Engineer: The target is a PadR family transcriptional regulator from Saccharomonospora viridis.

Target sequence: METSQLLKGVLDLAVLAVLRHEDGYGYDVVRRLRKAGLDEVGDASVYGTLRRLYKAGLLTTYVVASEEGPHRKYYSLNELGRARFVESAKTWRGFAATMERLLGEEL

Starting minibinder: GRRRVLRLLRRLLRELRRTGDPHEAFFRLFDIIDEEAPISVINELLEMFGIDMELDEDDVSEEEYDEALDEIAANVNTAEDFIEAMIEAAER

Structure prediction before any mutation:
């Protein structure tokens, strides 16, 4: 099983985690995921995830006008998005603990 | 319709090639998809990428639509490739 296949199950959580720390536009989110070690995530998938989370009502957006560069659409985690992060993180931690027990830790 | 989405996609592709800013292009691309792309264009993309899924134009849920876009997005690497695939789908 490829790392990219594992990511499909958790990309929503990863994006929420990035935005929970600090608002960002799409390029920021991609960079922060890769800096955290998720190098195999595709750019299109990250932007599609942001779109889906926004349409689900978990994010708000705003445009930052810049005198020096392009206007950027920033994503911010709203109250519902923060609640979704907490619940999803709890689910992930339970799943991860179960997997660690099944694997036996001798890897 | 298809003519309007084609015009918007072609303009976006020209802008991307001129500026070299794929991240702005992705943002605009998904707005165009959500606002302008007929379900038939999404179904063409699904077929082009060999994804075993077909949306019913008369009865598609938001969840089904979002799943289709997620699968399409997993099959392209760059903004340019995604825009070009959309153009091809809209032309079919």
């Amino acid at each position: 099983m490829e790392t990219s296949q594992l990511l499909k199950g958790v990309l929503d959580l990863a994006v929420l985690a990035v935005l929970r720390h600090e608002d960002g536009y799409g390029y920021d989110v991609v960079r922060r995921l890769r800096k955290a070690g998720l190098d195999e995530v595709g750019d299109a998938s990250v932007y599609g995830t942001l779109r889906r989370l926004y349409k689900a009502g978990l994010l708000t957006t705003y445009v930052v006008a810049s005198e020096e560069g392009p206007h950027r659409k920033y994503y911010s985690l709203n109250e519902l998005g923060r609640a979704r992060f907490v619940e999803s993180a709890k689910t992930w931690r339970g799943f991860a603990a179960t997997m660690e027990r099944l694997l036996g830790e001798e890897l | 319709g298809r003519r309007r989405v084609l015009r918007l996609l072609r303009r976006l592709l020209r802008e991307l090639r001129r500026t070299g800013d794929p991240h702005e292009a992705f943002f605009r691309l998904f707005d165009i998809i959500d606002e302008e792309a007929p379900i038939s264009v999404i179904n063409e993309l699904l077929e082009m990428f060999g994804i075993d899924m077909e949306l019913d134009e008369d009865d598609v849920s938001e969840e089904e639509y979002d799943e289709a876009l997620d699968e399409i997005a997993a099959n392209v690497n760059t903004a340019e490739d995604f825009i070009e695939a959309m153009i091809e789908a809209a032309e079919r």

Analyst: None of these binders has been made or tested; every structure and binding effect is a prediction.

Engineer: Would you expect the binder mutations E24->K and L69->A together to destabilise the complex?

Analyst: Yes, it is predicted to be destabilised. E24, in helix 2, only grazes target H71 and R72, while L69, in helix 4, rests against target R51. The variant has no reliable placement. A positive charge near arginine or the shortened leucine could be responsible.

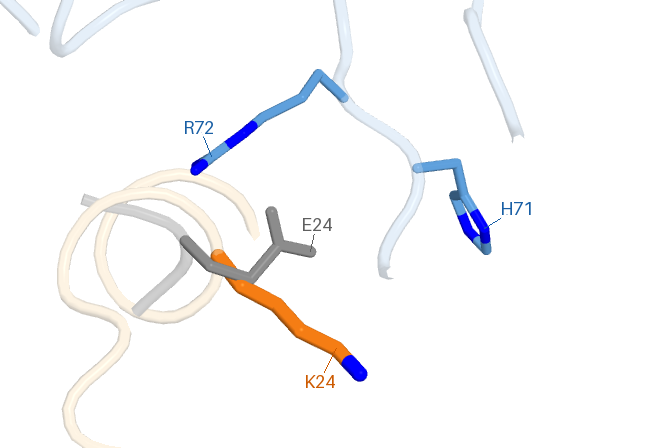
E24->K near target H71 and R72, with the old side chain gray, the new one orange and target residues blue. Here and below, any dashes link polar atoms that lie close in one sampled model; only those that persist from model to model count as bonds in the text.

Engineer: Does D66->R make the binder stick better?

Analyst: No, predicted binding is worse. In helix 4, D66 forms a salt bridge with target R51. Arginine puts like charges together, which may explain why no convincing pose emerges.

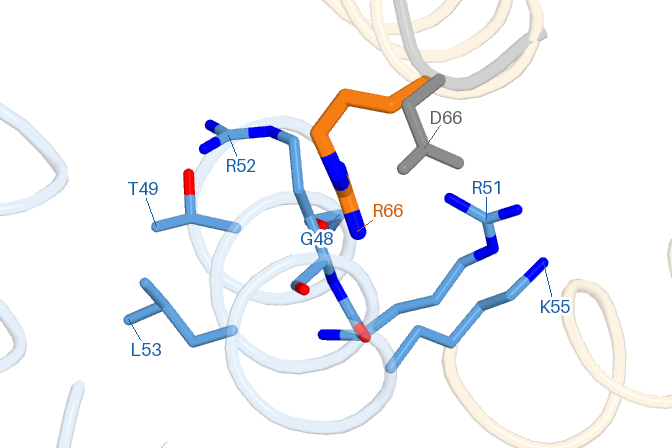
D66->R, overlaid on the earlier pose, near target R51, R52 and K55.

Engineer: Tighter or looser binding after F26->S?

Analyst: Neither, really, in the prediction. F26, in helix 2, lies against target D43 and A44. Serine keeps the D43 contact and binder F30 picks up A44, so the ring seems dispensable. The starting design remains the running best.

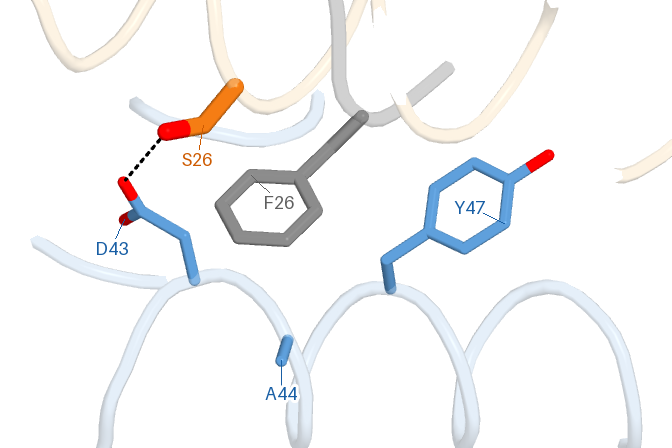
F26->S beside target D43, A44 and Y47.

Engineer: Does F82->S make the binder stickier?

Analyst: No, it is predicted to be far less sticky, with no dependable pose. F82, in helix 5, has no steady target contact, so the interface doesn't explain this. Perhaps its ring supports the binder's own fold.

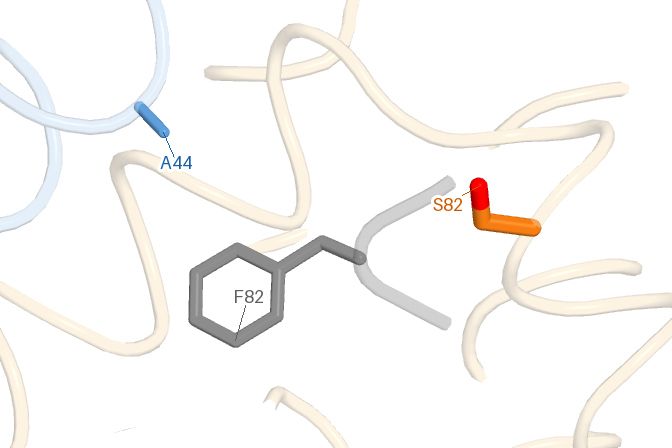
F82->S, overlaid on the earlier pose, near target A44.

Engineer: Is binding lower or higher after D34->N?

Analyst: Lower, as modelled, and the placement becomes uncertain. D34, in helix 2, also forms a salt bridge with target R51. Asparagine is similar in size but neutral, suggesting that the charge matters.

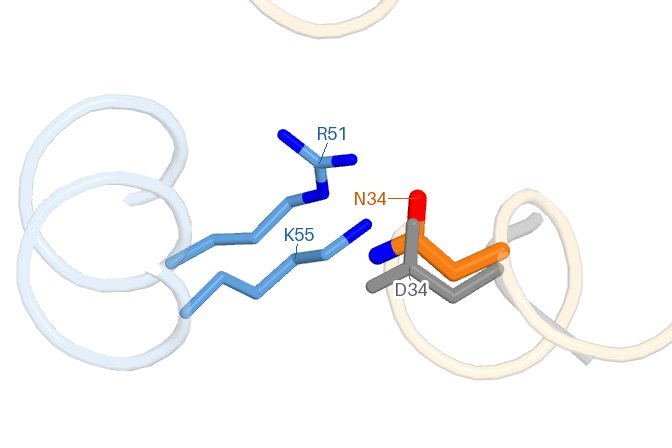
D34->N, overlaid on the earlier pose, near target R51 and K55.

Engineer: Could F30->E boost binding?

Analyst: No, it is predicted to reduce binding greatly. F30, in helix 2, sits against target Y47. Glutamate gives up that contact between aromatic residues and may be costly to bury; the variant finds no clear pose.

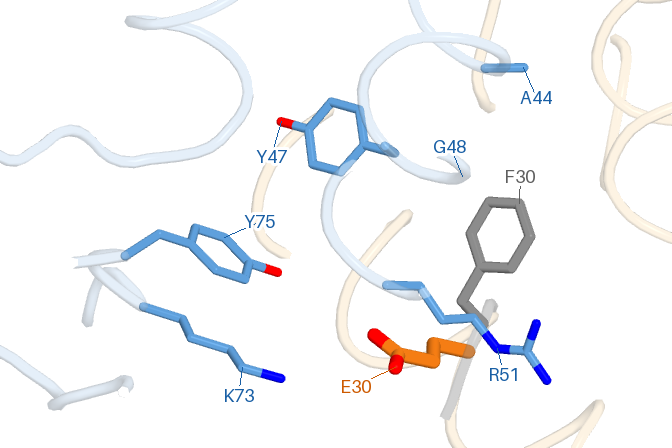
F30->E among target A44, Y47, G48 and R51.

Engineer: Would you expect F30->I with A73->H to destabilise the complex?

Analyst: Yes, it is expected to be much less stable, and its arrangement is unresolved. Isoleucine removes the ring beside target Y47, while histidine adds bulk where A73, in helix 4, meets target A44. Either could be the problem.

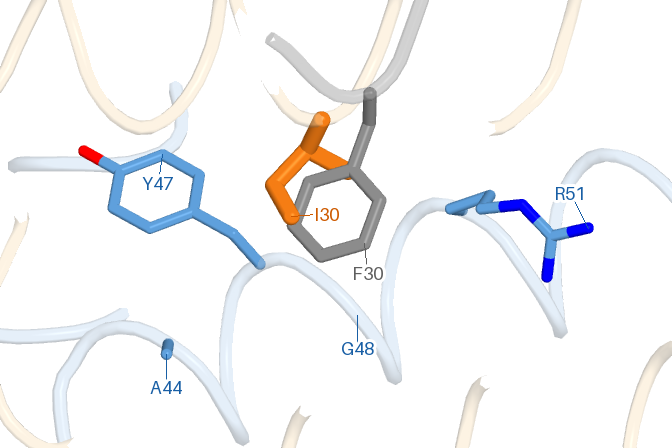
F30->I, overlaid on the earlier pose, near target A44, Y47, G48 and R51.

Engineer: Does F82->W help the binder stick?

Analyst: No, predicted binding worsens, though less than with serine, and the pose is unreliable. There is no steady target contact to lose here. Tryptophan may partly replace phenylalanine within the fold while fitting less well.

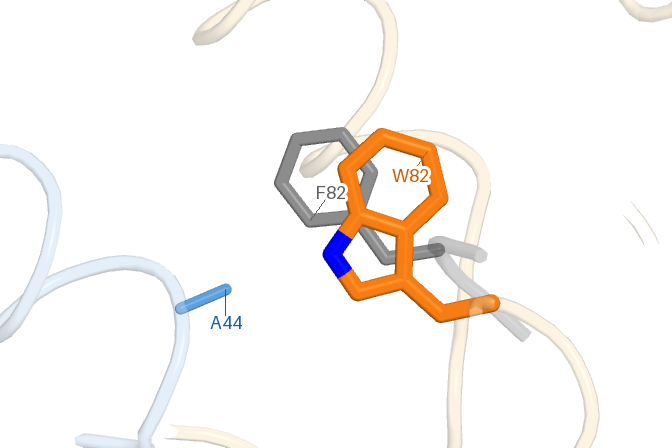
F82->W near target A44.

Engineer: Tighter or looser after D66->V plus L69->W?

Analyst: Looser, by prediction, with no trustworthy placement. Both original residues touch target R51. Valine cannot keep the salt bridge and tryptophan may crowd the site, but this pair doesn't separate those effects.

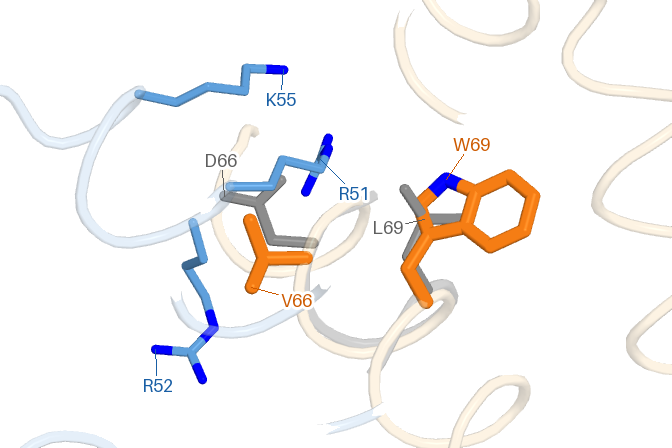
D66->V and L69->W, overlaid on the earlier pose, near target R51, R52 and K55.

Engineer: Do H23->W and D34->E make it stickier?

Analyst: No, less sticky in the prediction, and the docking is uncertain. H23, in helix 2, lies against target Y27, where tryptophan may be too bulky. Glutamate keeps the charge facing target R51 but changes its reach. Neither mutation can be singled out.

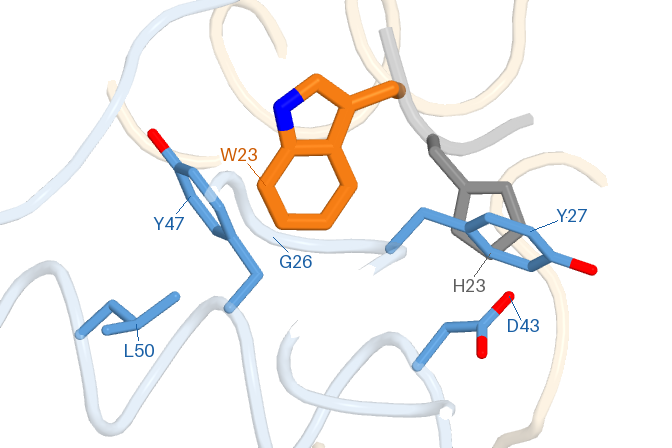
H23->W near target G26, Y27, D43 and Y47.

Engineer: Is binding lower or higher after D66->V alone?

Analyst: Predicted binding is lower. The pose shifts: valine touches target G48, and binder E62 takes over the salt bridge to target R51. Binder F30 and D70 gain contact with target A44, while F26 loses it and L69 leaves R51. As with arginine, losing the acid at 66 seems costly.

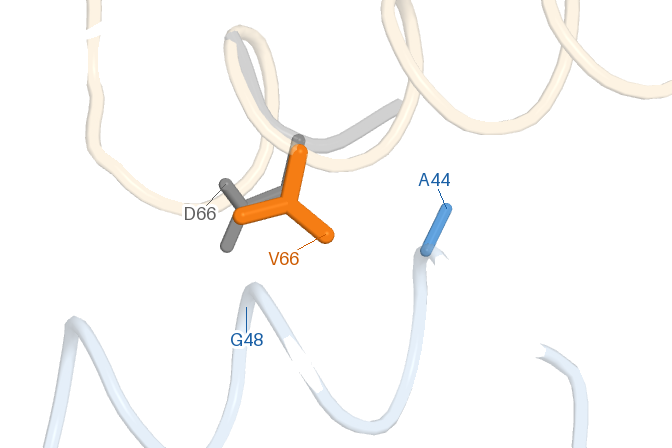
D66->V, with the old binder overlaid on the new pose, near target A44 and G48.

Engineer: Could F82->H boost binding?

Analyst: No, predicted binding falls sharply, and there is no settled pose. Target contacts again offer no explanation. Histidine keeps a ring but is smaller and more polar, so this position may need hydrophobic bulk.

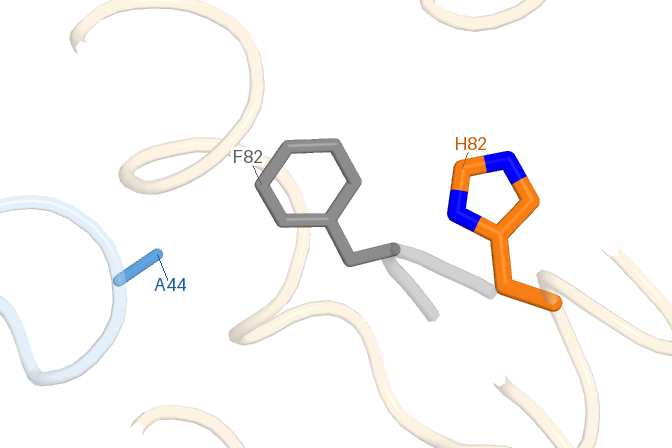
F82->H, overlaid on the earlier pose, near target A44.

Engineer: Would you expect F30->Y to destabilise the complex?

Analyst: No, the complex is predicted to be stabilised. Tyrosine keeps the contact with target Y47, reaches G48 and R51, and hydrogen-bonds to the backbone of A44. Elsewhere, binder E71 gains a salt bridge to target K8, while L69 leaves R51. Keeping the ring and adding a hydroxyl seems to supply what glutamate cannot. This variant becomes the running best.

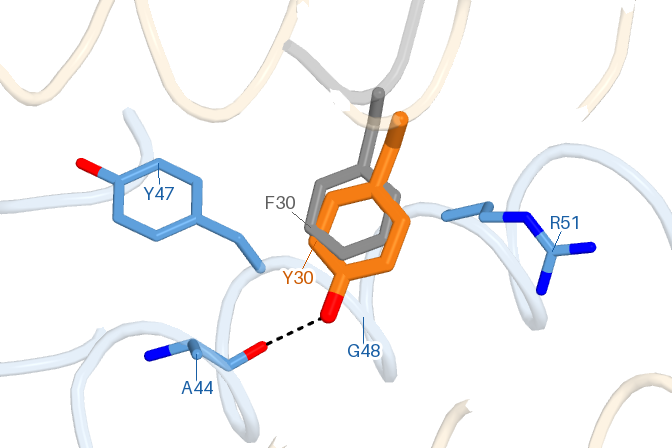
F30->Y among target A44, Y47, G48 and R51.

Engineer: On that background, do H23->D and D58->E make it stick better?

Analyst: Yes, predicted binding improves, and both carry forward. Here H23 touches target Y27 and hydrogen-bonds to Y47. Aspartate keeps the Y47 bond, adding hydrogen bonds to the backbone of target G26 and Y27 and a salt bridge with R72. A short carboxylate suits backbone amides and a nearby arginine. Binder position 58, in a loop, has no steady target contact either way. That points toward D23, though no variant isolates it.

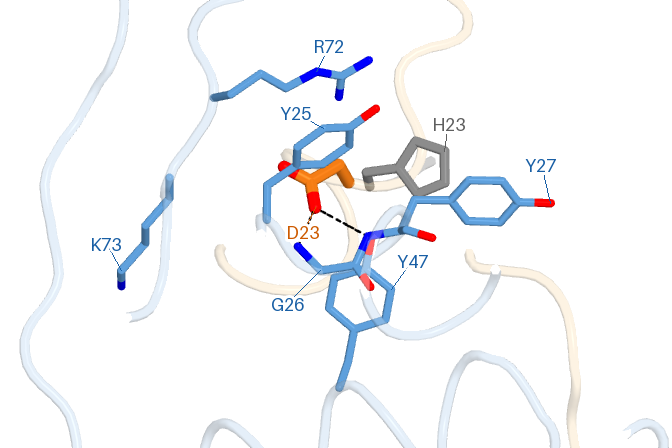
H23->D among target Y25, G26, Y27, Y47 and R72.

Engineer: Tighter or looser after adding F27->E?

Analyst: Tighter, as computed. Binder F27, in helix 2, merely rests against target K73. Glutamate forms a salt bridge with that lysine, hydrogen-bonds to target Y75 and touches Y47, while binder D23 gains contact with target Y25 and Y27. An acid appears to suit this polar, positive patch better than a ring. This is the new running best.

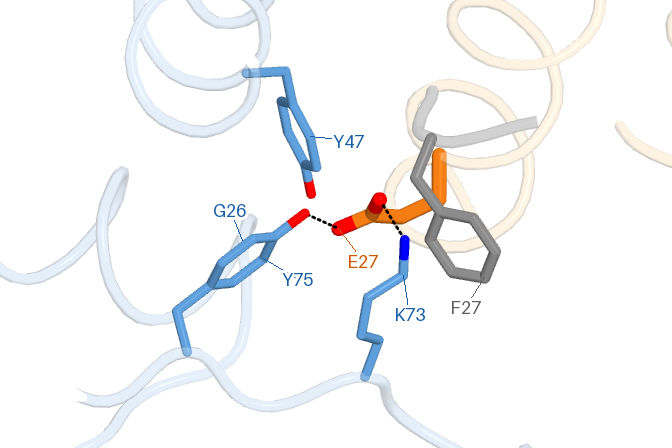
F27->E beside target Y47, K73 and Y75.

Engineer: Does F82->W make this version stickier?

Analyst: No, it is predicted to be less sticky than the running best. F82 now lies against target A44, which tryptophan only brushes. Binder N77 gains a backbone hydrogen bond with A44, but D34 loses its close fit against target R51. The larger ring again seems to fit less well.

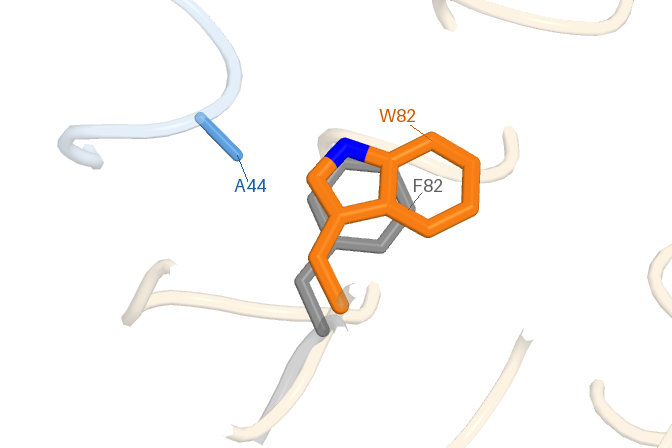
F82->W beside target A44.

Engineer: Is binding lower or higher with D34->N in the running best?

Analyst: Far lower, in the prediction. The salt bridge with target R51 becomes just a hydrogen bond. Binder D23 also loses its bond to target G26 and its close fit against Y27 and R72. New hydrogen bonds from binder A73 and N77 to target D43, A44 and S45 evidently don't compensate. Both asparagine variants suggest position 34 needs its charge.

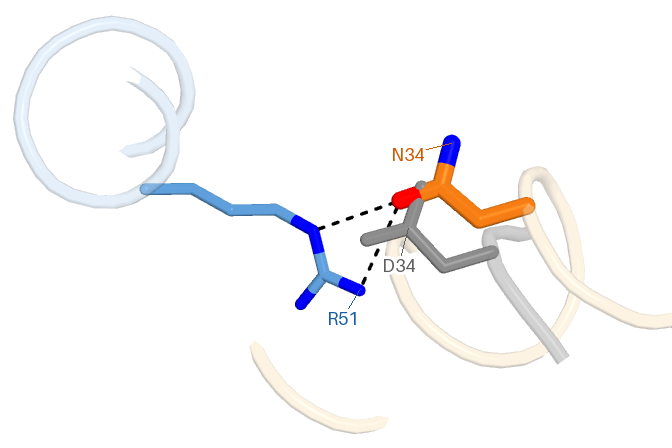
D34->N beside target R51.

Engineer: Which design comes out best overall?

Analyst: The one carrying H23->D, F27->E, F30->Y and D58->E. It is predicted to bind far better than the start, with a confidently modelled interface.

Final sequence: GRRRVLRLLRRLLRELRRTGDPDEAFERLYDIIDEEAPISVINELLEMFGIDMELDEEDVSEEEYDEALDEIAANVNTAEDFIEAMIEAAER

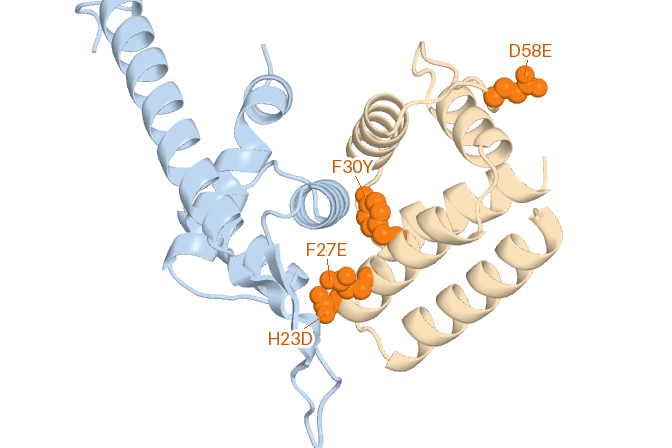
The final complex, with the target pale blue, the binder pale orange and side chains that differ from the start as orange spheres.

Engineer: What does this target want from a binder?

Analyst: The predictions favor acids facing its positive residues, around an aromatic contact. On binder helix 2, that means aspartate at 23 for target R72 and the G26–Y27 backbone, glutamate at 27 for K73 and Y75, tyrosine at 30 for Y47 and the A44 backbone, and aspartate at 34 for R51. On helix 4, D66 pairs with target R51 and K55. Binder E62, D70 and E71 reach target K55, R52 and K8 respectively, though their individual value is untested.

The predictions also favor keeping phenylalanine at binder position 82, possibly for the fold, whereas the ring at 26 appears optional in the starting design. They argue against removing the charge at 34 or 66, making 66 positive, or giving up the aromatic ring at 30.